Researcher: How does a nanobody grip a helical surface where greasy aromatic patches lie among amides and carboxylates? It has to cover the former while giving the latter polar partners.

The target is a tetratricopeptide repeat protein from Nostocaceae: MKNYQAALADYNQGIKLQPDNAQAYFARGVVRFQLKDYQAALADLNQAIKLQPDNANGYFFRGVIYQKQGNDNAALSDYNQAIAKDAKLVPAIINIGYIKYENGDVDGAIAQWEKAVQINSSLAEPQMALAVALYAKGEQQKALNMAQAALRLDKTWADVEVLKQNLWGTRLIDEARKLLATPSIQAFIKH

The starting nanobody, numbered sequentially rather than by an antibody scheme, is: DVQLQESGGGLVQAGGSLRLSCAASGSLFFFYSMGWWRQAPGKEREFVARISIFAGMSLADSVKGRFTISIDSAENTLALQMNRLKPEDTAVYYCFAVDSNTYWGQGTQVTVSS

Folding the sequences together gives this model.
């Protein structure tokens, strides 16, 4: 996401012209998040939510910022608010799963990722997370089949740096390394 | 109601470059994930590149070092810069974007002649 300074200038001008434009605050908050200015991003998302309290996107992105900062309780609260406004908000459902898994609620995490896959079966991310969790539980053949299906969708989910960048916690990543090291997944990755 | 429209496809010689664009009917920053897939004749659809709001860019191994994915905030477009094109890059290229749903463009043809 390049040219963030030009985007900031455009949103600053738009906000100056219309200071009650919730979408402009939301968009500026996202740009500030990309620039890693989390304090300014949160301020913009708070204003966007104040102006449109029924819009799930403000809560979702604020939750992502809190999760990036390690504030899992605030992130969960925001993800639950986002889902209350949009029950099919798959990214929020997926991220609740990561928090649940790191807190030891393995079955709760699996339920979230199963729901995410049911809502949108074209996403590799929740399928890969589900495969890792199933593998860790000993359902090896089901997990390997599901991991291959996920990697057919998007092979970049075999890259641990991609997992880290997508808010996977340490516990889930440790199990992902075990699944990724299996002969069948290694053979699939090489091709 | 999200609408995605690709442009920039066409015929190019091997070693050449093309820039694909994907216009959206709303702000691209409302999406969790955006990217490009392609489908060559007689082959399965394959992932090309993705941008995520917190993960940055991910590219397929087959295009790393040759393709760049980006968002042009001024134009509100998703772009795919394709350099050093090879005949095996010949495909229909589809833009996608994800929020609670997955949205697809209609596709744009890229043909790379040897």
């Amino acid at each position: 996401m390049k040219n963030y300074q030009a985007a900031l200038a455009d949103y600053n001008q738009g906000i100056k012209l219309q200071p009650d434009n919730a979408q402009a605050y939301f968009a500026r908050g996202v740009v500030r998040f990309q620039l890693k200015d989390y304090q300014a991003a949160l301020a913009d998302l708070n204003q966007a939510i104040k102006l449109q309290p029924d819009n799930a996107n403000g809560y979702f992105f604020r939750g992502v910022i809190y999760q990036k900062q390690g504030n899992d309780n605030a992130a969960l609260s925001d993800y639950n608010q986002a889902i209350a406004k949009d029950a099919k908000l798959v990214p929020a459902i997926i991220n609740i799963g990561y928090i649940k898994y790191e807190n030891g609620d393995v079955d709760g995490a699996i339920a979230q990722w199963e729901k995410a896959v049911q809502i949108n079966s074209s996403l590799a991310e929740p399928q890969m997370a589900l495969a890792v969790a199933l593998y860790a539980k000993g359902e090896q053949q089901k997990a390997l089949n599901m991991a291959q299906a996920a990697l057919r969708l998007d092979k970049t989910w075999a890259d641990v740096e991609v997992l880290k960048q997508n808010l996977w916690g340490t516990r889930l990543i440790d199990e992902a390394r075990k699944l990724l090291a299996t002969p069948s997944i290694q053979a699939f990755i090489k091709h | 109601d999200v609408q995605l429209q690709e442009s920039g496809g066409g015929l190019v010689q091997a070693g050449g470059s093309l820039r694909l664009s994907c216009a959206a009917s709303g702000s691209l920053f409302f999406f969790y994930s955006m990217g490009w897939w392609r489908q060559a004749p007689g082959k399965e659809r394959e992932f090309v590149a993705r941008i995520s709001i917190f993960a940055g860019m991910s590219l397929a191994d087959s295009v790393k070092g040759r393709f760049t994915i980006s968002i042009d905030s001024a134009e509100n477009t998703l772009a795919l810069q394709m350099n050093r094109l090879k005949p095996e890059d010949t495909a229909v290229y589809y833009c996608f974007a994800v929020d609670s749903n997955t949205y697809w463009g209609q596709g744009t043809q890229v043909t790379v002649s040897s």

Modeller: Every structure and every gain, loss or tie here is computed, not measured. Each step modifies the current lead and is carried forward only if it improves on it. Replaced residues are the nanobody's, and the partners they touch are the target's.

Researcher: Take Phe30 to Asn in CDR1 and Asp99 to Leu in CDR3. Phe30 rests on target Gln23 and Phe26; Asp99 grazes Pro91. Tighter binding or looser?

Modeller: Tighter, by prediction, so both enter the current lead. Asn30 hydrogen-bonds to Gln23, Leu99 brushes Asn57, Leu89 and Pro91, and nanobody Ser100 gains a bond to Asp86. Pairing amides may help, as may removing a charge beside nonpolar residues.

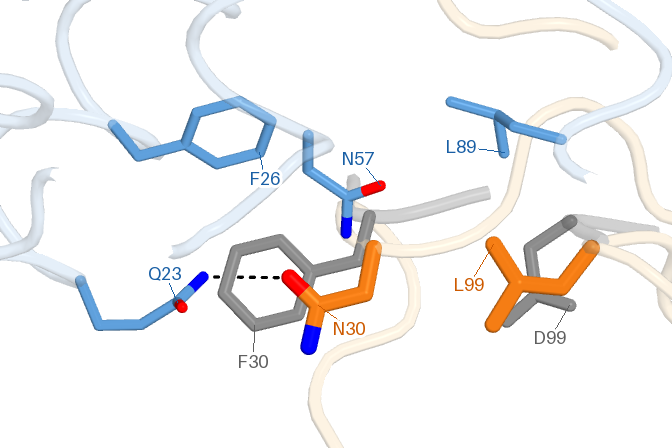
Phe30 to Asn and Asp99 to Leu near Gln23, Phe26, Asn57 and Leu89, with old side chains gray, new ones orange and target residues blue. Only one of the repeated predictions is pictured each time, with dashes for its possible hydrogen bonds; some don't hold up in repeat predictions, and the text doesn't count them.

Researcher: What about Ser58 to Lys in CDR2, with Ser100 to Val? Ser58 touches Thr156; Ser100 bonds to Asp86 and lies against Lys88.

Modeller: A far looser binder is predicted, with no reliable placement. Valine lacks serine's hydroxyl and lysine adds bulk and charge; either could be responsible.

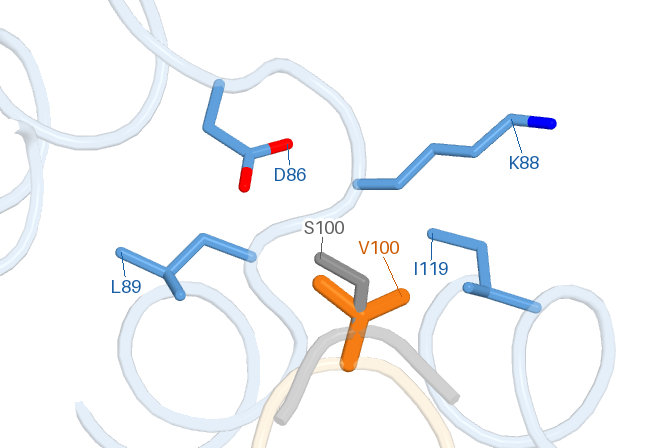
Ser100 to Val beside target Asp86, Lys88, Leu89 and Ile119.

Researcher: What is the likely effect of Ala55 to Tyr and Ser100 to Trp? Ala55, in CDR2, meets Gln165 and Asn166; Ser100 meets Asp86 and Lys88.

Modeller: A large predicted loss, again without a trustworthy pose. Two big rings replace small side chains, so crowding is plausible.

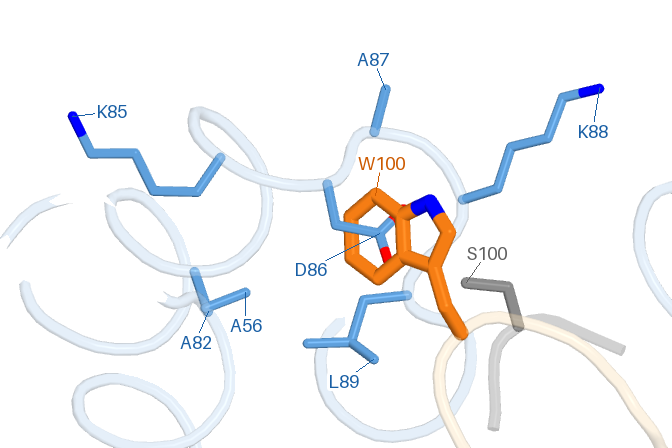
Ser100 to Trp, overlaid on the earlier pose, near target Asp86, Lys88 and Leu89.

Researcher: What happens with Asn30 to His and Ser100 to Tyr? The old residues bond to Gln23 and Asp86, respectively.

Modeller: Predicted binding drops sharply. His30 only skims Asn57, and Tyr100 keeps just the Lys88 contact. Neither ring reproduces the old hydrogen bond, which may contribute.

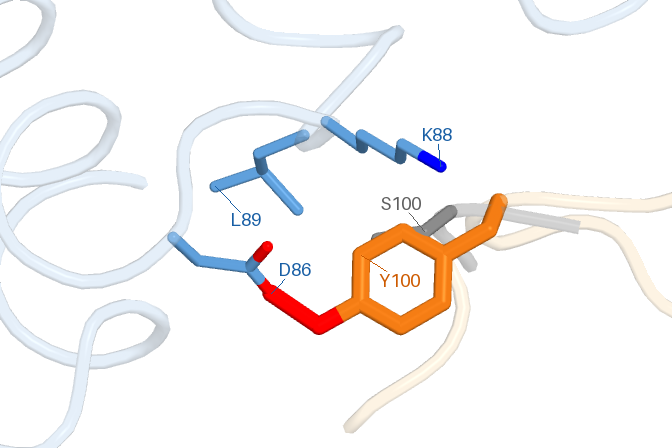
Ser100 to Tyr beside target Asp86, Lys88 and Leu89.

Researcher: Does Ser27 to Asp with Ser100 to Lys bind more tightly? Ser27, in CDR1, grazes Gln23; Ser100 still bonds to Asp86.

Modeller: More loosely, as modelled. Asp27 brushes Tyr11, Gln23 and Ala27, while Lys100 forms no salt bridge with Asp86. Nanobody Tyr32 also loses its bond to Glu125. Position 100 may favor something small and polar, though it never changes alone.

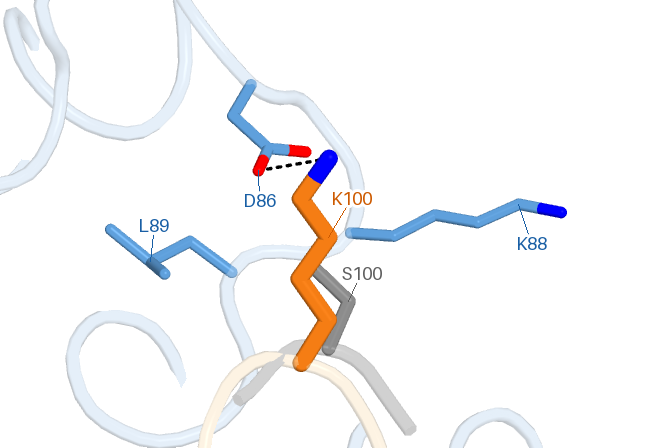
Ser100 to Lys near target Asp86, Lys88 and Leu89.

Researcher: Consider Phe54 to Tyr and Ser58 to Asn, both in CDR2. Phe54 nestles among Phe33, Phe61, Val64 and Leu167; Ser58 touches Thr156. Tighter or looser?

Modeller: Tighter in the prediction, and both join the current lead. Tyr54 keeps those partners and adds Phe60; Asn58 keeps Thr156 and bonds to Gln165. Preserving the ring while adding an amide bond partner plausibly outweighs losing nanobody Ser100's bond to Asp86.

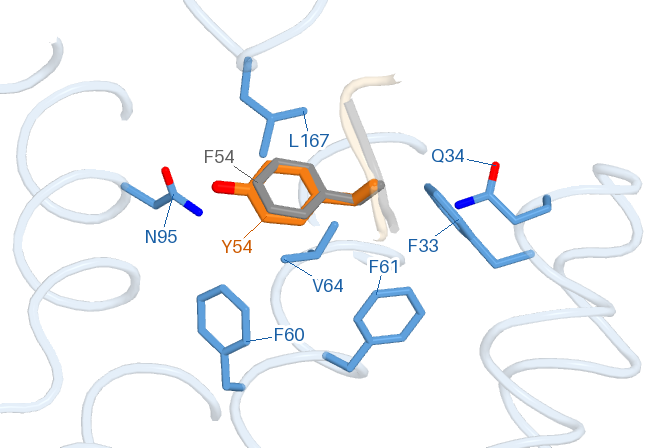
Phe54 to Tyr among target Phe33, Phe60, Phe61, Val64 and Leu167.

Researcher: What would Tyr32 to Ser and Arg50 to Lys do? Tyr32, in CDR1, bonds to Asn57 and covers Phe60, Leu89 and Pro91. Arg50, in CDR2, salt-bridges Asp154, bonds to Thr156 and leans on Trp157.

Modeller: A loss in binding is expected. Ser32 retains only Pro91. Lys50 preserves both polar links but misses Trp157, so arginine's flat guanidinium may offer more than charge.

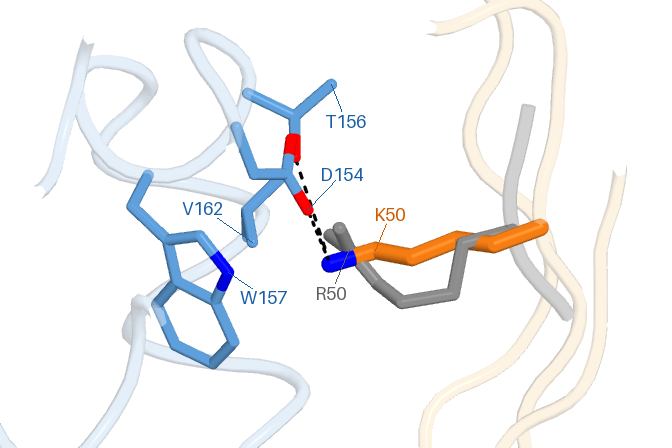
Arg50 to Lys beside target Asp154, Thr156 and Trp157.

Researcher: And Asn30 to Leu with Ile53 to Ser? Asn30 bonds to Gln23. Ile53, in CDR2, touches Phe61, and its backbone bonds to Gln34.

Modeller: Predicted binding stays about level, so the current lead stands. Leu30 trades the bond for packing on Phe26. Ser53 keeps both contacts, perhaps because a backbone bond needs no particular side chain.

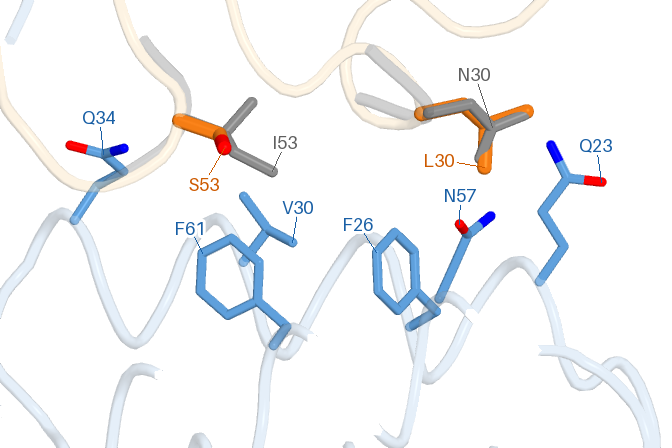
Ile53 to Ser and Asn30 to Leu near target Gln23, Phe26, Gln34 and Phe61.

Researcher: Is binding tighter with Ala55 to Ser and Asn58 to Tyr? Ala55 lies against Gln165 and Asn166; Asn58 touches Thr156 and bonds to Gln165.

Modeller: It is predicted to be looser. Both newcomers bond to Asn166, and Tyr58 keeps the Gln165 bond while swapping Thr156 for Val162. Extra hydrogen bonds guarantee nothing, and these contacts leave the loss unexplained.

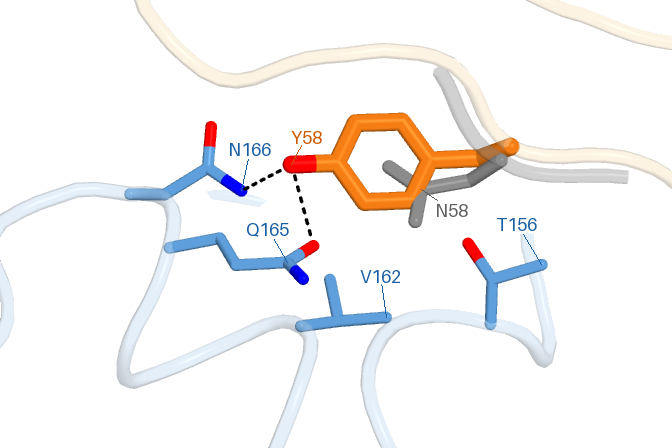
Asn58 to Tyr near target Thr156, Val162, Gln165 and Asn166.

Researcher: How do Asn30 to Arg and Asn101 to Gly compare? Asn30 bonds to Gln23; Asn101, in CDR3, grazes Asn120.

Modeller: Computed affinity roughly matches the current lead, which stays. Arg30 merely brushes Asn57, and Gly101 still grazes Asn120. The Gln23 bond therefore looks dispensable.

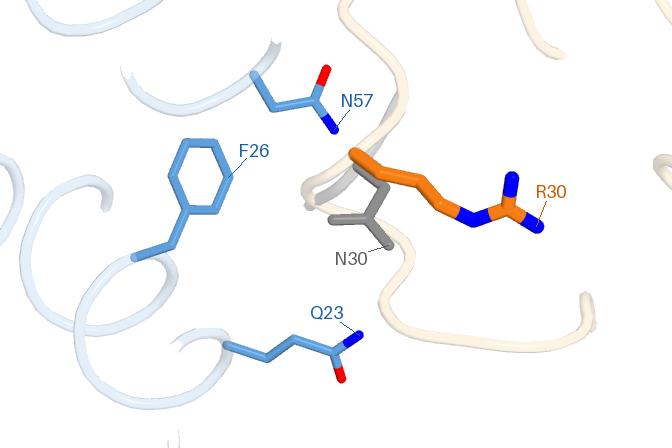
Asn30 to Arg near target Gln23, Phe26 and Asn57.

Researcher: What is likely with Tyr32 to Thr and Arg50 to Val? Tyr32 spans Asn57, Phe60, Leu89 and Pro91; Arg50 holds Asp154, Thr156 and Trp157.

Modeller: A large predicted loss, with no dependable pose. Short branched side chains probably cannot reach across either patch, and valine cannot form the salt bridge.

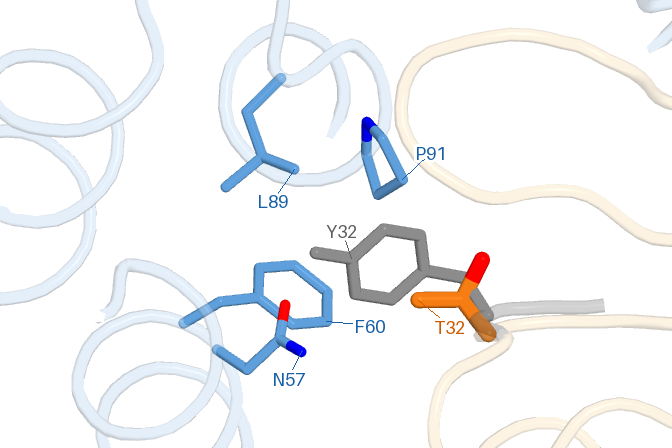
Tyr32 to Thr, overlaid on the earlier pose, near target Asn57, Phe60, Leu89 and Pro91.

Researcher: What happens with Phe31 to Pro and Ala55 to Gly? Phe31, in CDR1, has no consistent partner; Ala55 touches Gln165 and Asn166.

Modeller: Predicted binding increases, and the current lead takes both. Pro31 still has no steady partner, and Gly55 just skims Gln34. Nearby, nanobody Phe29 moves from Tyr11 and Ala27 to Gln23, Asn30 meets Phe26, and Ile53 meets Val30. Proline restricts a backbone and glycine frees it, so the loops may be settling differently.

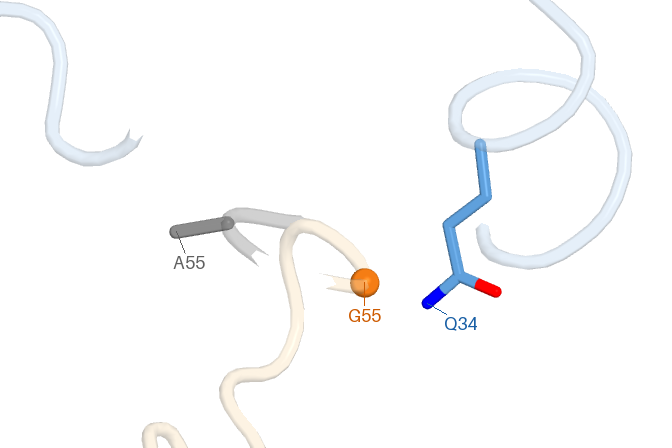
Ala55 to Gly near target Gln34, with the old binder overlaid on the new pose.

Researcher: Does Tyr32 to Met with Arg50 to Phe tighten binding? Tyr32 now covers Phe60 and Pro91 and bonds to Glu125; Arg50 still holds Asp154, Thr156 and Trp157.

Modeller: Binding is predicted to be much looser, and the placement is uncertain. Nonpolar bulk presumably cannot replace the hydroxyl and charge facing those two carboxylates.

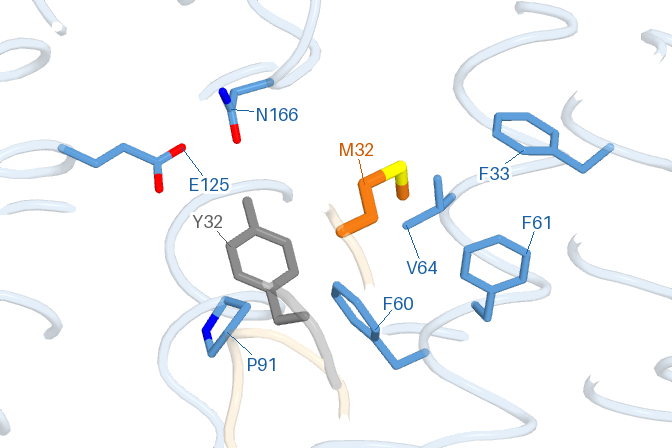
Tyr32 to Met near target Phe60, Pro91 and Glu125.

Researcher: Tighter or looser with Ile53 to Met and Asn58 to Ile? Ile53 touches Val30 and Phe61, its backbone bonding to Gln34; Asn58 touches Thr156 and bonds to Gln165.

Modeller: Far looser, by prediction. Met53 exchanges Val30 for Phe60; Ile58 gains Val162 but cannot bond to Gln165. The nanobody's framework Trp37 and Phe47 lose Leu153 and Asp154, respectively, suggesting a wider shift.

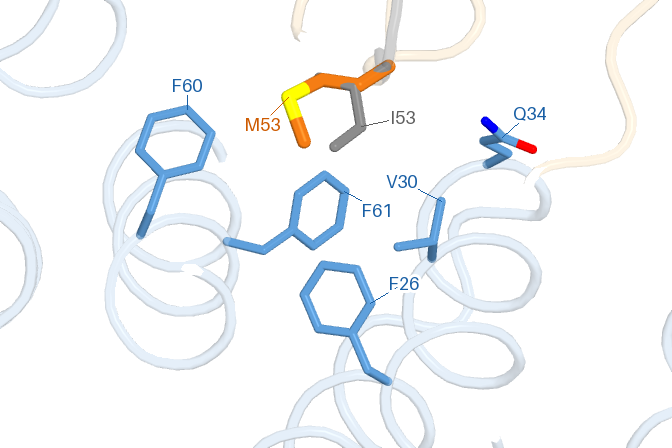
Ile53 to Met near target Val30, Gln34, Phe60 and Phe61.

Researcher: What is the likely effect of Gly55 to His and Thr102 to Asn? Gly55 skims Gln34; Thr102, in CDR3, bonds to Asn120 and Ser122.

Modeller: A large loss is expected. His55 bonds to Gln165's backbone and touches Asn166 and Leu167, while Asn102 bonds to Asn120 and Ser122's backbone. But nanobody Phe47, Arg50 and Tyr54 lose Asp154, Trp157 and Phe33, respectively. Histidine may push CDR2 out of place.

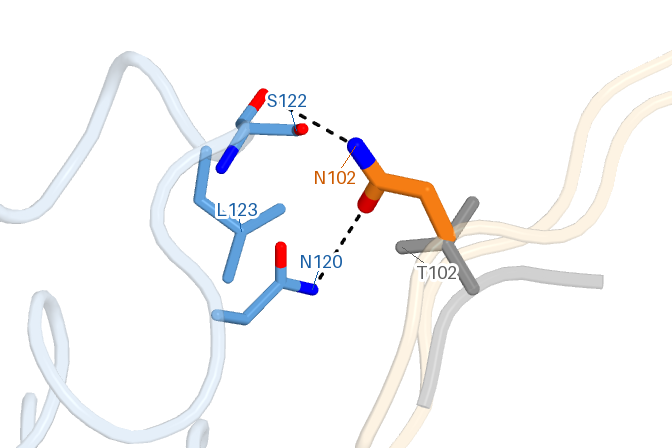
Thr102 to Asn beside target Asn120, Ser122 and Leu123.

Researcher: What happens with Arg50 to Thr and Tyr54 to His? Arg50 salt-bridges Asp154. Tyr54 sits among Phe33, Phe61, Val64, Asn166 and Leu167, now bonding to Asn95.

Modeller: Predicted binding falls steeply, with no credible pose. Threonine lacks the charge and histidine is a smaller, more polar ring, so two anchors may weaken together.

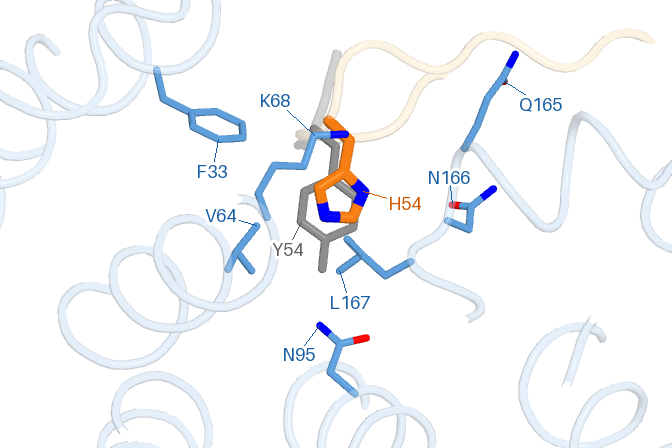
Tyr54 to His near target Phe33, Val64, Asn95 and Leu167.

Researcher: Does Ile53 to Thr with Leu59 to Phe bind more tightly? Ile53 meets Val30, Phe61 and Gln34; Leu59, in CDR2, grazes Thr156.

Modeller: Much more loosely, as modelled. Thr53 keeps only the backbone bond, and Phe59 still just grazes Thr156. Nanobody Asn58 loses Thr156, and Ser100 its restored Asp86 bond. Lost packing may matter, but serine is tolerated at 53 in another pairing, so polarity alone is no explanation.

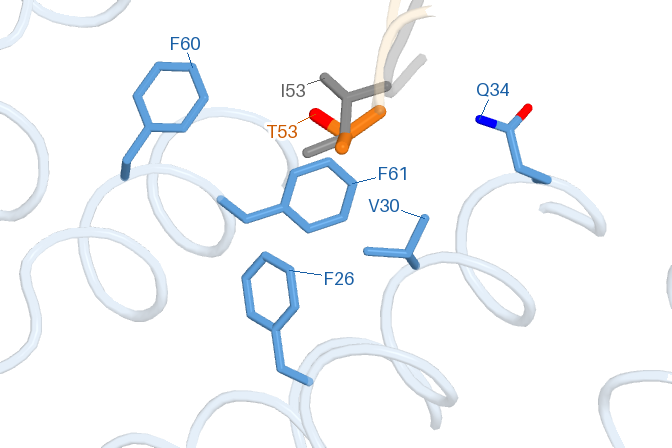
Ile53 to Thr near target Val30, Gln34 and Phe61.

Researcher: Tighter or looser with Asn30 to Phe and Tyr54 to His? Asn30 rests on Phe26 and Ala27; Tyr54 occupies its hydrophobic patch and bonds to Asn95.

Modeller: Far looser in the prediction. Phe30 adds Gln23 and Val30, but His54 leaves Phe33, Phe61, Val64 and Asn95, bonding instead to Asn166 and Gln165's backbone. Vacating that patch is a likely cost.

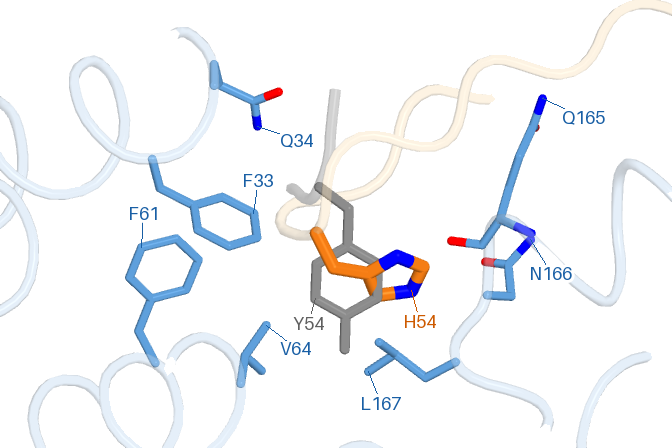
Tyr54 to His near target Phe33, Phe61, Val64, Gln165 and Asn166.

Researcher: Which design comes out best overall?

Modeller: The one carrying Asn30, Pro31, Tyr54, Gly55, Asn58 and Leu99. It is predicted to bind far better than the start, with a confidently modelled interface.

Its sequence is: DVQLQESGGGLVQAGGSLRLSCAASGSLFNPYSMGWWRQAPGKEREFVARISIYGGMNLADSVKGRFTISIDSAENTLALQMNRLKPEDTAVYYCFAVLSNTYWGQGTQVTVSS

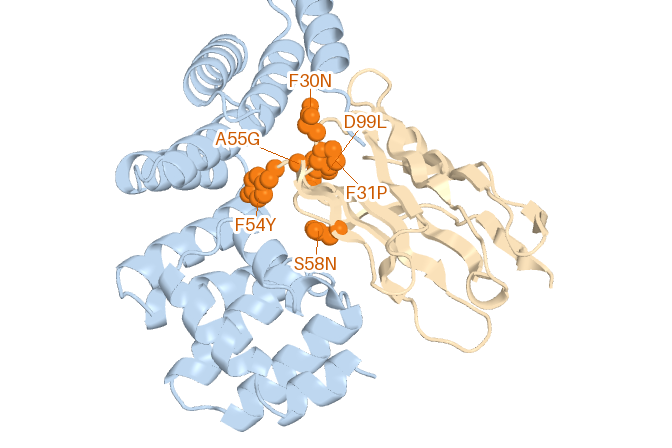
The final complex, with the target pale blue, the nanobody pale orange and side chains differing from the start as orange spheres.

Researcher: So what does this target want from a binder?

Modeller: The predictions favor aromatic rings with polar tips: nanobody Tyr54 against Phe33, Phe61, Val64 and Leu167, bonding to Asn95, and Tyr32 over Phe60 and Pro91, bonding to Glu125. They favor Arg50 for Asp154, Thr156 and Trp157, and compact polar residues around the edges: Asn58 for Gln165, Ser100 for Asp86, and Thr102 for Asn120 and Ser122. Nanobody Trp37, Phe47, Ile53 and Val98 supply supporting packing, while position 30 looks fairly tolerant.

Because replacements come in pairs, individual credit remains an inference. Still, the predictions argue against bulk at 55 and 100, large or greasy residues at 58, histidine at 54, and giving up Tyr32 or Arg50.